Antibody variants against UPF0111 protein PH0637

The target is UPF0111 protein PH0637 from Pyrococcus horikoshii: MIKMQVWKKLFAKSPFKPLIRHAEVVVQTVETLEKALDSWARGDYENMKEYAKKVDDLEDIADKIKSELRDSITSKLLMPVQRTDILEYLHMQDKIADAAEDTAKWLLIKRNLDSIPNDIKDIILKMGKESIKAAKLVYEAIKQLDNVLESGFAEKEIKKEYKIIKQIEEVESKIDGLDSKLMEIVFTSELDWKDGLYILNIARTLSNISDKAKDTAERIRVLMNK

The starting Fv, with VH and VL each numbered sequentially: VH: QVQLVQSGAEVKKPGASVKVSCETSGYTFTDYGISWVRQAPGHGLEWMGWISASRKNTNYAQKLQGRVTMTTDTSTSTAYMELRSLRSDDTAVYYCARTSYKSKDLVRFDYWGQGTLVTVSS VL: DIQMTQSPSSVSASVGDRVTITCRASFQISDQLAWFQHKPGKAPKLLIYKASTLESGVPSRFSGSGSGTDFTLTISSLQPEDFATYYCQQYNTTPETFGQGTRLEIK

A model of the two together, with the target as the first chain:
Amino acid sequence: MIKMQVWKKLFAKSPFKPLIRHAEVVVQTVETLEKALDSWARGDYENMKEYAKKVDDLEDIADKIKSELRDSITSKLLMPVQRTDILEYLHMQDKIADAAEDTAKWLLIKRNLDSIPNDIKDIILKMGKESIKAAKLVYEAIKQLDNVLESGFAEKEIKKEYKIIKQIEEVESKIDGLDSKLMEIVFTSELDWKDGLYILNIARTLSNISDKAKDTAERIRVLMNK
Amino acid sequence: QVQLVQSGAEVKKPGASVKVSCETSGYTFTDYGISWVRQAPGHGLEWMGWISASRKNTNYAQKLQGRVTMTTDTSTSTAYMELRSLRSDDTAVYYCARTSYKSKDLVRFDYWGQGTLVTVSS
Amino acid sequence: DIQMTQSPSSVSASVGDRVTITCRASFQISDQLAWFQHKPGKAPKLLIYKASTLESGVPSRFSGSGSGTDFTLTISSLQPEDFATYYCQQYNTTPETFGQGTRLEIK
Repeated sequence: MIKMQVWKKLFAKSPFKPLIRHAEVVVQTVETLEKALDSWARGDYENMKEYAKKVDDLEDIADKIKSELRDSITSKLLMPVQRTDILEYLHMQDKIADAAEDTAKWLLIKRNLDSIPNDIKDIILKMGKESIKAAKLVYEAIKQLDNVLESGFAEKEIKKEYKIIKQIEEVESKIDGLDSKLMEIVFTSELDWKDGLYILNIARTLSNISDKAKDTAERIRVLMNK
Repeated sequence: QVQLVQSGAEVKKPGASVKVSCETSGYTFTDYGISWVRQAPGHGLEWMGWISASRKNTNYAQKLQGRVTMTTDTSTSTAYMELRSLRSDDTAVYYCARTSYKSKDLVRFDYWGQGTLVTVSS
Repeated sequence: DIQMTQSPSSVSASVGDRVTITCRASFQISDQLAWFQHKPGKAPKLLIYKASTLESGVPSRFSGSGSGTDFTLTISSLQPEDFATYYCQQYNTTPETFGQGTRLEIK
């Protein structure tokens, strides 16, 4: 079926542009989280708190964009892509911002980080940098899906899409390795039990960012095939 | 070029206080922390504590808690260390050092002041 | 507190010699270790951080190795300006602590 040619003639717009707009805010959310993590690692609680508030504000903006898109898609029945597939993508992509907010909430809990060794902080910072990379790759992946549409699903553009999706999987695997290393340090150190729980929960929320990025990339395959 | 220039030598009596200044130049003051380290005669280097350049956070060595205060003045890019209730074993050369917290280079002393000799004697 | 123990406490050596200084932490510190050079009347100078990363402007004859508890500073070919006291310093846990120093003297 030549679904995309009919769609282009009727609407002259990609159905993925609103998803790209949402992804931009998600990237800003995760980038702001990195600034919170940098402040956290150096023991600057007040700057970390300010960036954590900005993460919360950006997550609220992402939620509002999601709600507007959900309402808009419901009222526009002429779209060539299934509504449920777009909503499932939007849900997963929004979960990236949710995970970033969860991380920020955990950072706020402990004011004094003197008991946390720097090798643990170093691993957390590395996980944060990889989480930003994952979110940026999701943004590139949804932009590339727009290129796939515009090319009429050219094989060359589809291959570029799969390369981005593979890069997301590689980042998720790297975060898994960092998480394993962190777990070993936490359980073999003389770290207080509450501090251990605190660190492992921060790590879990950071891992969730990459997990949701990977889940979002899987939804791109669905959008591309329909 | 990065420079840290400290105030001059001081002679104090036991029970007095001393305030050592560390004026910085050649970099963005608010991007780094300042640590203070001292060396008593015949001894090695001893970390005293640090302060963020924003003056929001400090961390003091436990043995100095209650006696030390570290502050900054961002308008002059200057850090200060005040040690109170001086004792004869506080006689030392006091150094300030820049501390990097950016990225993966947590806590290192890349540039140091020239040192300030503080002598505590009756 | 993590105690840092350096060995040897002093070394006599000639220009051109290879010198090795060791540093042991009382508890694991991963790679969070720095090396400093200190000459009388001068500020200490950072040589190496993260156990093996050479600070900008430091000659390549200086190198560091190790992870965990055992660390080494090596000077591959001594120069006249290298005679100084060398300190290791852990920055993994607060308080940050220094080794007692190794005095490198001309033979």

All structures and binding effects here come from computed models of the complex, not from measurements.

1. What happens with VH L106A and VL Y91L? Result: the candidate is predicted to bind far worse, and the start remains the incumbent. VH L106 lies against target N118, K121 and L125, while the VL Y91 backbone hydrogen-bonds to target N118. The edited Fv cannot be placed reliably, and neither edit can be blamed alone.

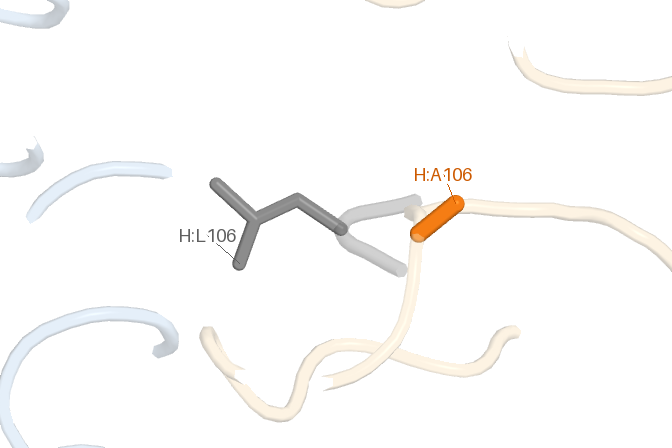
VH L106A, with the earlier binder overlaid on the new pose; old side chains are gray, new ones orange and target residues, where drawn, blue. Only one of the repeated predictions is pictured each time, with dashes for its possible hydrogen bonds; the text follows the consensus of the predictions, so the two can differ.

2. How do VH L106Y and VL N92T fare? Result: this is a much poorer predicted binder, so the incumbent stays. VL N92 hydrogen-bonds to the backbone of target N118 and D119 and to the D119 side chain. Disturbing that network may be costly, but the new pose is uncertain and the VH edit could also contribute.

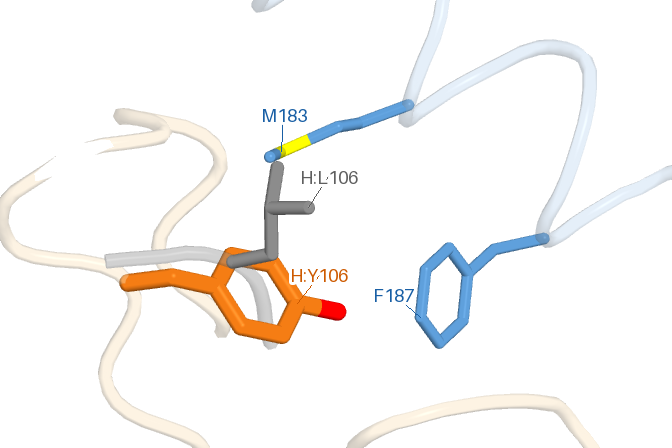
VH L106Y with target M183 and F187, the earlier binder overlaid on the new pose.

3. What about VH L106W with VL F27Q? Result: the modelled interface improves slightly, and both edits carry forward. The tryptophan keeps leucine's contacts with target N118 and K121 and trades L125 for A41. VL Q27 only grazes target E190, where phenylalanine rested on S189 and E190. The broad indole may offset that loss, though the edits are not separated.

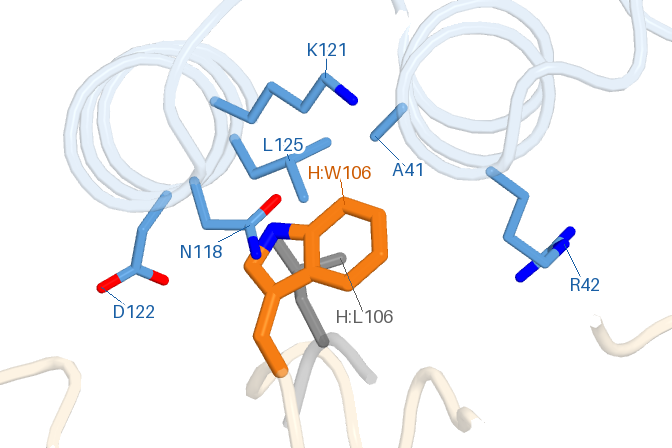
VH L106W among target A41, R42, N118, K121, D122 and L125.

4. What do VL T93Y and VL E96Y do? Result: they are expected to enhance affinity and join the incumbent. VL Y93 packs against target P117, which threonine scarcely reached. VL Y96 hydrogen-bonds to target N118, whereas glutamate had no stable partner. Elsewhere, VH S103 gains a hydrogen bond to target K129. Setting a ring against proline and removing a negative charge near an acidic surface could both help.

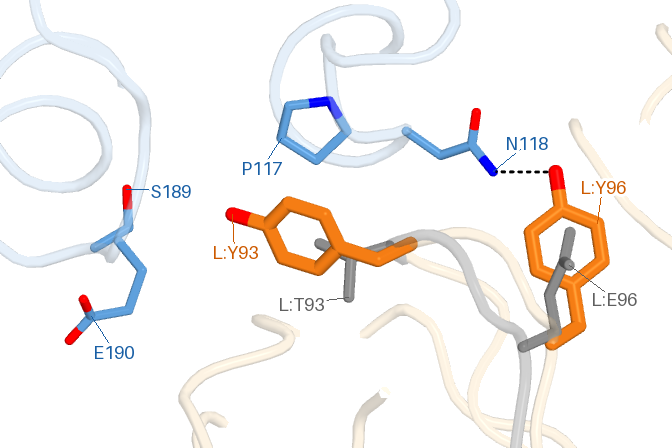
VL T93Y and VL E96Y with target P117, N118, S189 and E190.

5. How does VL S30I compare? Result: it is predicted to impair binding severely and is dropped. Serine sits against target D119 and hydrogen-bonds to it. Isoleucine gives no dependable pose; it probably suits that carboxylate poorly because it is bulkier and lacks a hydroxyl.

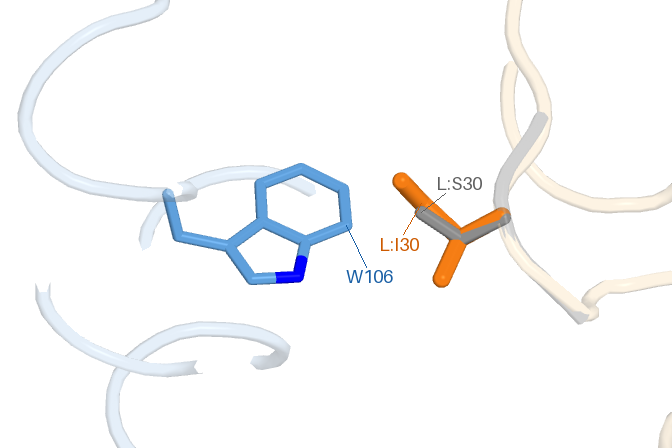
VL S30I with the target's W106, the earlier binder overlaid on the new pose.

6. What follows from VH R55N and VH S103P? Result: the candidate is predicted to bind slightly better and becomes the incumbent. VH N55 brushes target G43 and D44, where arginine made no lasting contact. VH P103 exchanges serine's hydrogen bond to target K129 for packing against L125. Proline may also stiffen CDR-H3, but either edit could account for the gain.

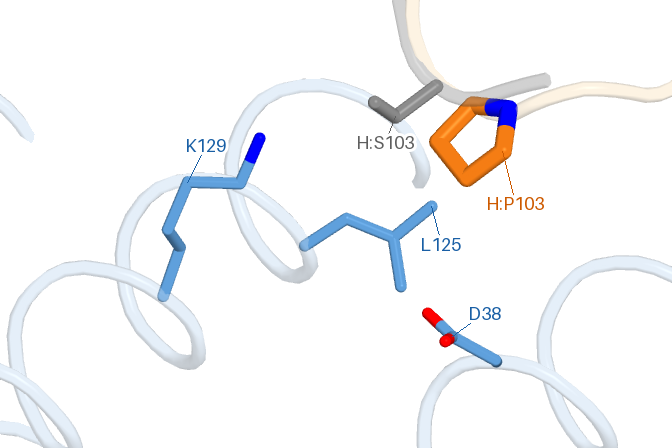
VH S103P with target D38, L125 and K129.

7. What is the effect of VL T94F? Result: the modelled interface deteriorates, and threonine stays. Phenylalanine presses against target D114, which threonine hardly meets, but the hydrogen bonds from VH N59 to D114 and VH N57 to the target G43 backbone disappear. VH W106 also rearranges its contacts. A purely nonpolar ring may be a poor neighbour for this aspartate.

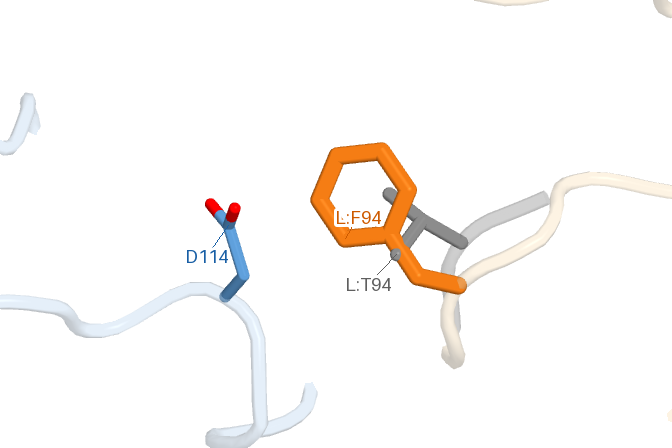
VL T94F beside target D114.

8. What is the effect of VL T94Y? Result: it is predicted to improve binding and is kept. Like phenylalanine, tyrosine turns a glancing contact with target D114 into packing. The two differ only by a hydroxyl, so added polarity plausibly matters, although no hydrogen bond from it appears to explain the difference.

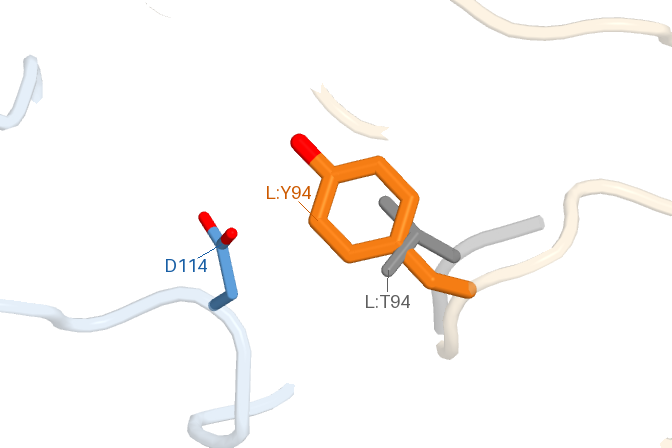
VL T94Y beside target D114.

9. How do VH N57R and VL N92S perform? Result: they are expected to reduce affinity sharply, and neither is kept. VH N57 now only skims target G43, while VL N92 still holds its network with target N118 and D119. Serine may be too short to maintain it, but the new placement is unreliable and arginine's share is unknown.

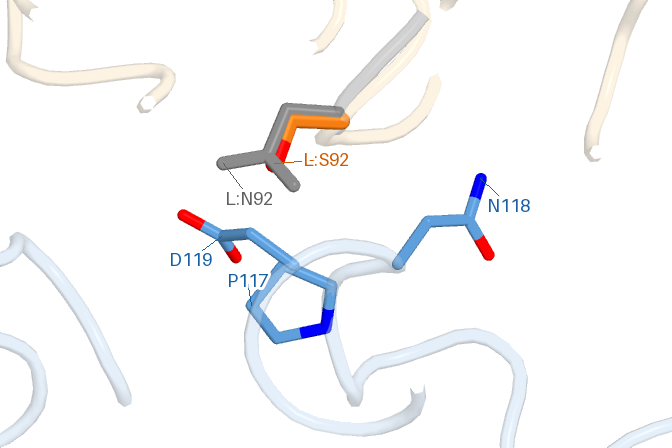
VL N92S with target P117, N118 and D119.

10. What does VH N57M change? Result: this is probably a poorer predicted binder, so the incumbent stands. Methionine replaces a faint touch on target G43 with packing against G43 and D44. VH N55 and VH K104 gain hydrogen bonds, but the latter also approaches the like charge of target K126. These mixed changes do not clearly explain the outcome.

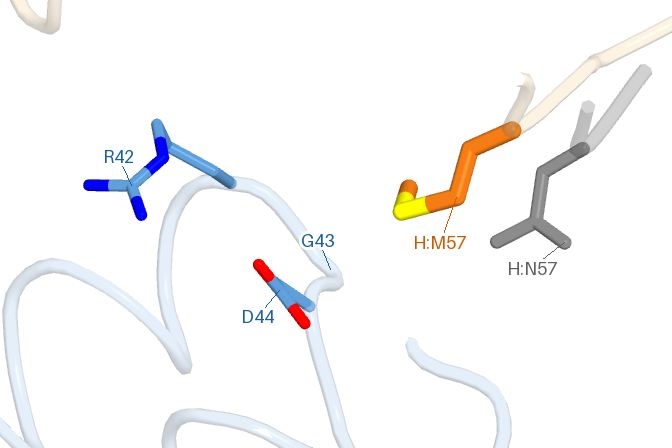
VH N57M with target R42, G43 and D44.

11. What comes of VH N57K, VH K104N and VL Q32Y together? Result: the candidate is predicted to bind better, and all three carry forward. VH K57 packs more fully against target G43 and forms a salt bridge with D114. VH N104 makes a backbone hydrogen bond to target D122, where lysine had no steady contact. VL Y32 preserves glutamine's packing against target N118 and D119 and its hydrogen bond to D122, and now lies against D122 too, as does VH W106. Charge pairing and closer packing may both contribute.

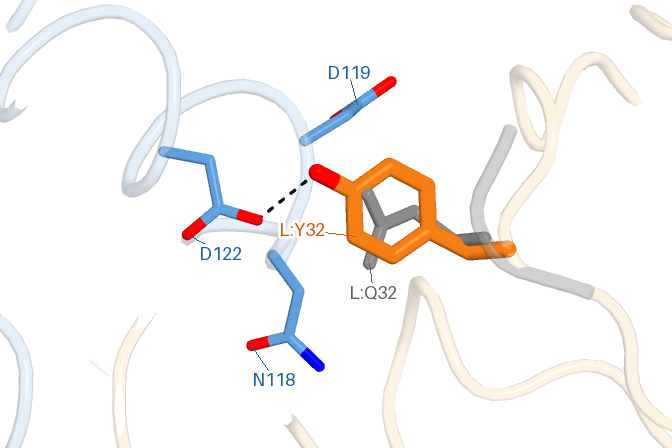
VL Q32Y with target N118, D119 and D122.

12. Where do VH Y101Q and VL Y32K lead? Result: the modelled interface deteriorates slightly, and both tyrosines stay. VH Y101 rests on target R42 and hydrogen-bonds to its backbone; glutamine hardly reaches it. VL K32 forms a salt bridge with target D122, but neither it nor VH W106 packs there now. The charge pair apparently does not make up for the lost aromatic contacts.

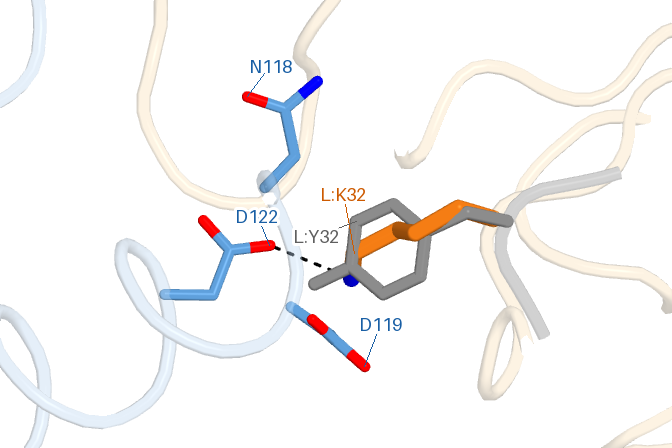
VL Y32K with target N118, D119 and D122.

13. How does VL N92D fare? Result: it is predicted to bind far worse and is discarded. No trustworthy pose emerges. Aspartate has nearly asparagine's shape, but its side chain cannot donate hydrogen bonds to target N118 and D119 and would likely repel the latter. This single edit suggests that losing the amide also hurt candidates 2 and 9.

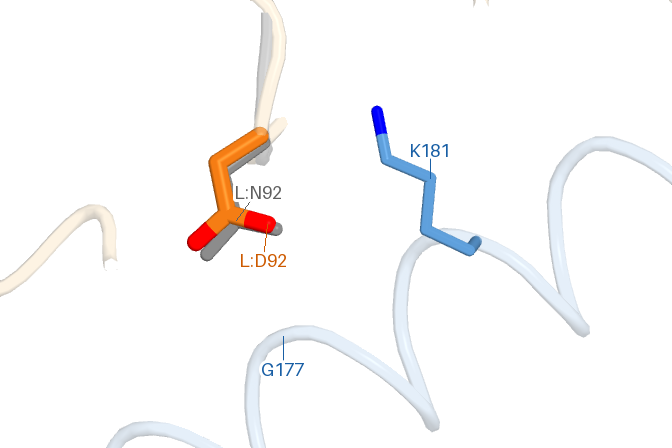
VL N92D with target G177 and K181, the earlier binder overlaid on the new pose.

14. What happens with VH K57Y and VL Y96N? Result: the pair is expected to reduce affinity greatly, leaving the incumbent unchanged. VH Y57 packs against and hydrogen-bonds to target D114, but the salt bridge goes, along with the bond from VH N59. VL N96 loses tyrosine's hydrogen bond to target N118, presumably for lack of reach. Either site could drive the decline.

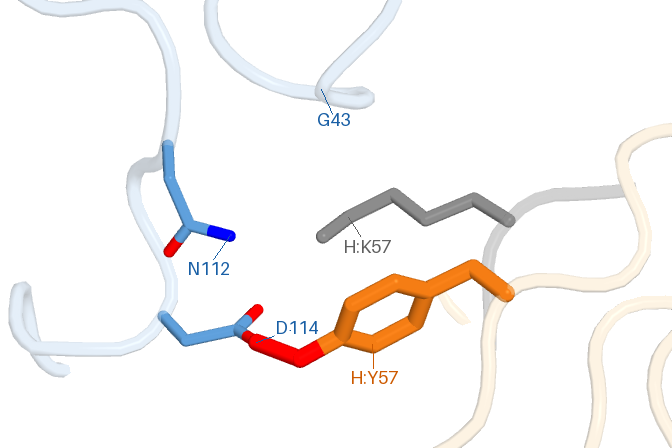
VH K57Y with target G43, N112 and D114.

15. What about VH N55H with VH W106L? Result: this is a slightly poorer predicted binder and is not adopted. Histidine loses asparagine's light contact with target G43 and D44. Leucine retains only target N118, giving up tryptophan's contacts with A41, K121 and D122, and VH N104 loses its bond to D122. As in candidate 3, tryptophan seems mildly preferable, though both comparisons include a second edit.

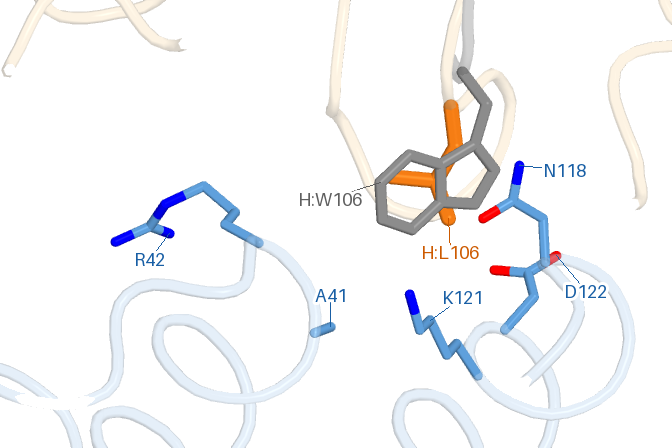
VH W106L among target A41, R42, N118, K121 and D122.

The best design overall is candidate 11, predicted to bind far better than the start, with a confidently modelled interface. It carries VH R55N, N57K, S103P, K104N and L106W, and VL F27Q, Q32Y, T93Y, T94Y and E96Y.

Its sequence: VH: QVQLVQSGAEVKKPGASVKVSCETSGYTFTDYGISWVRQAPGHGLEWMGWISASNKKTNYAQKLQGRVTMTTDTSTSTAYMELRSLRSDDTAVYYCARTSYKPNDWVRFDYWGQGTLVTVSS VL: DIQMTQSPSSVSASVGDRVTITCRASQQISDYLAWFQHKPGKAPKLLIYKASTLESGVPSRFSGSGSGTDFTLTISSLQPEDFATYYCQQYNYYPYTFGQGTRLEIK

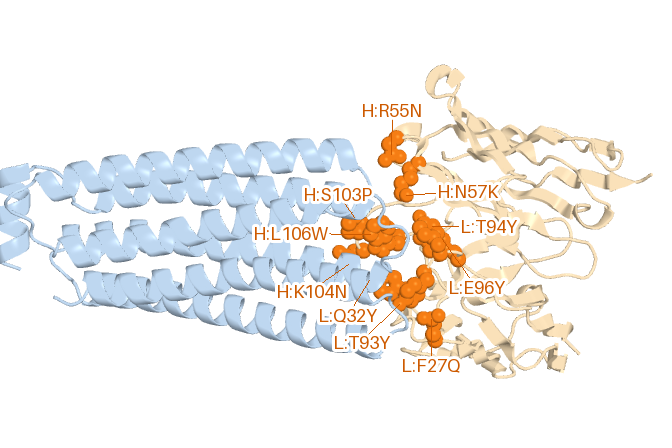
The whole final complex, with the target pale blue, the binder pale orange and side chains that differ from the start as orange spheres.

The predictions favor a binder that meets target N118 and D119 with compact hydrogen-bond donors: asparagine at VL 92 and serine at VL 30. Around them, they favor aromatics that can also hydrogen-bond: VL Y32 and VH W106 at target D122, VL Y96 at target N118, VL Y93 at target P117 and VH Y101 at target R42, although that evidence comes from combined edits. Target D114 is best served in these models by VL Y94, a positive charge at VH 57 and the amide of VH N59. The substitutions to avoid are an acid at VL 92, a bulky nonpolar residue at VL 30 and phenylalanine at VL 94, and probably any that give up the salt bridge or the surrounding aromatic contacts.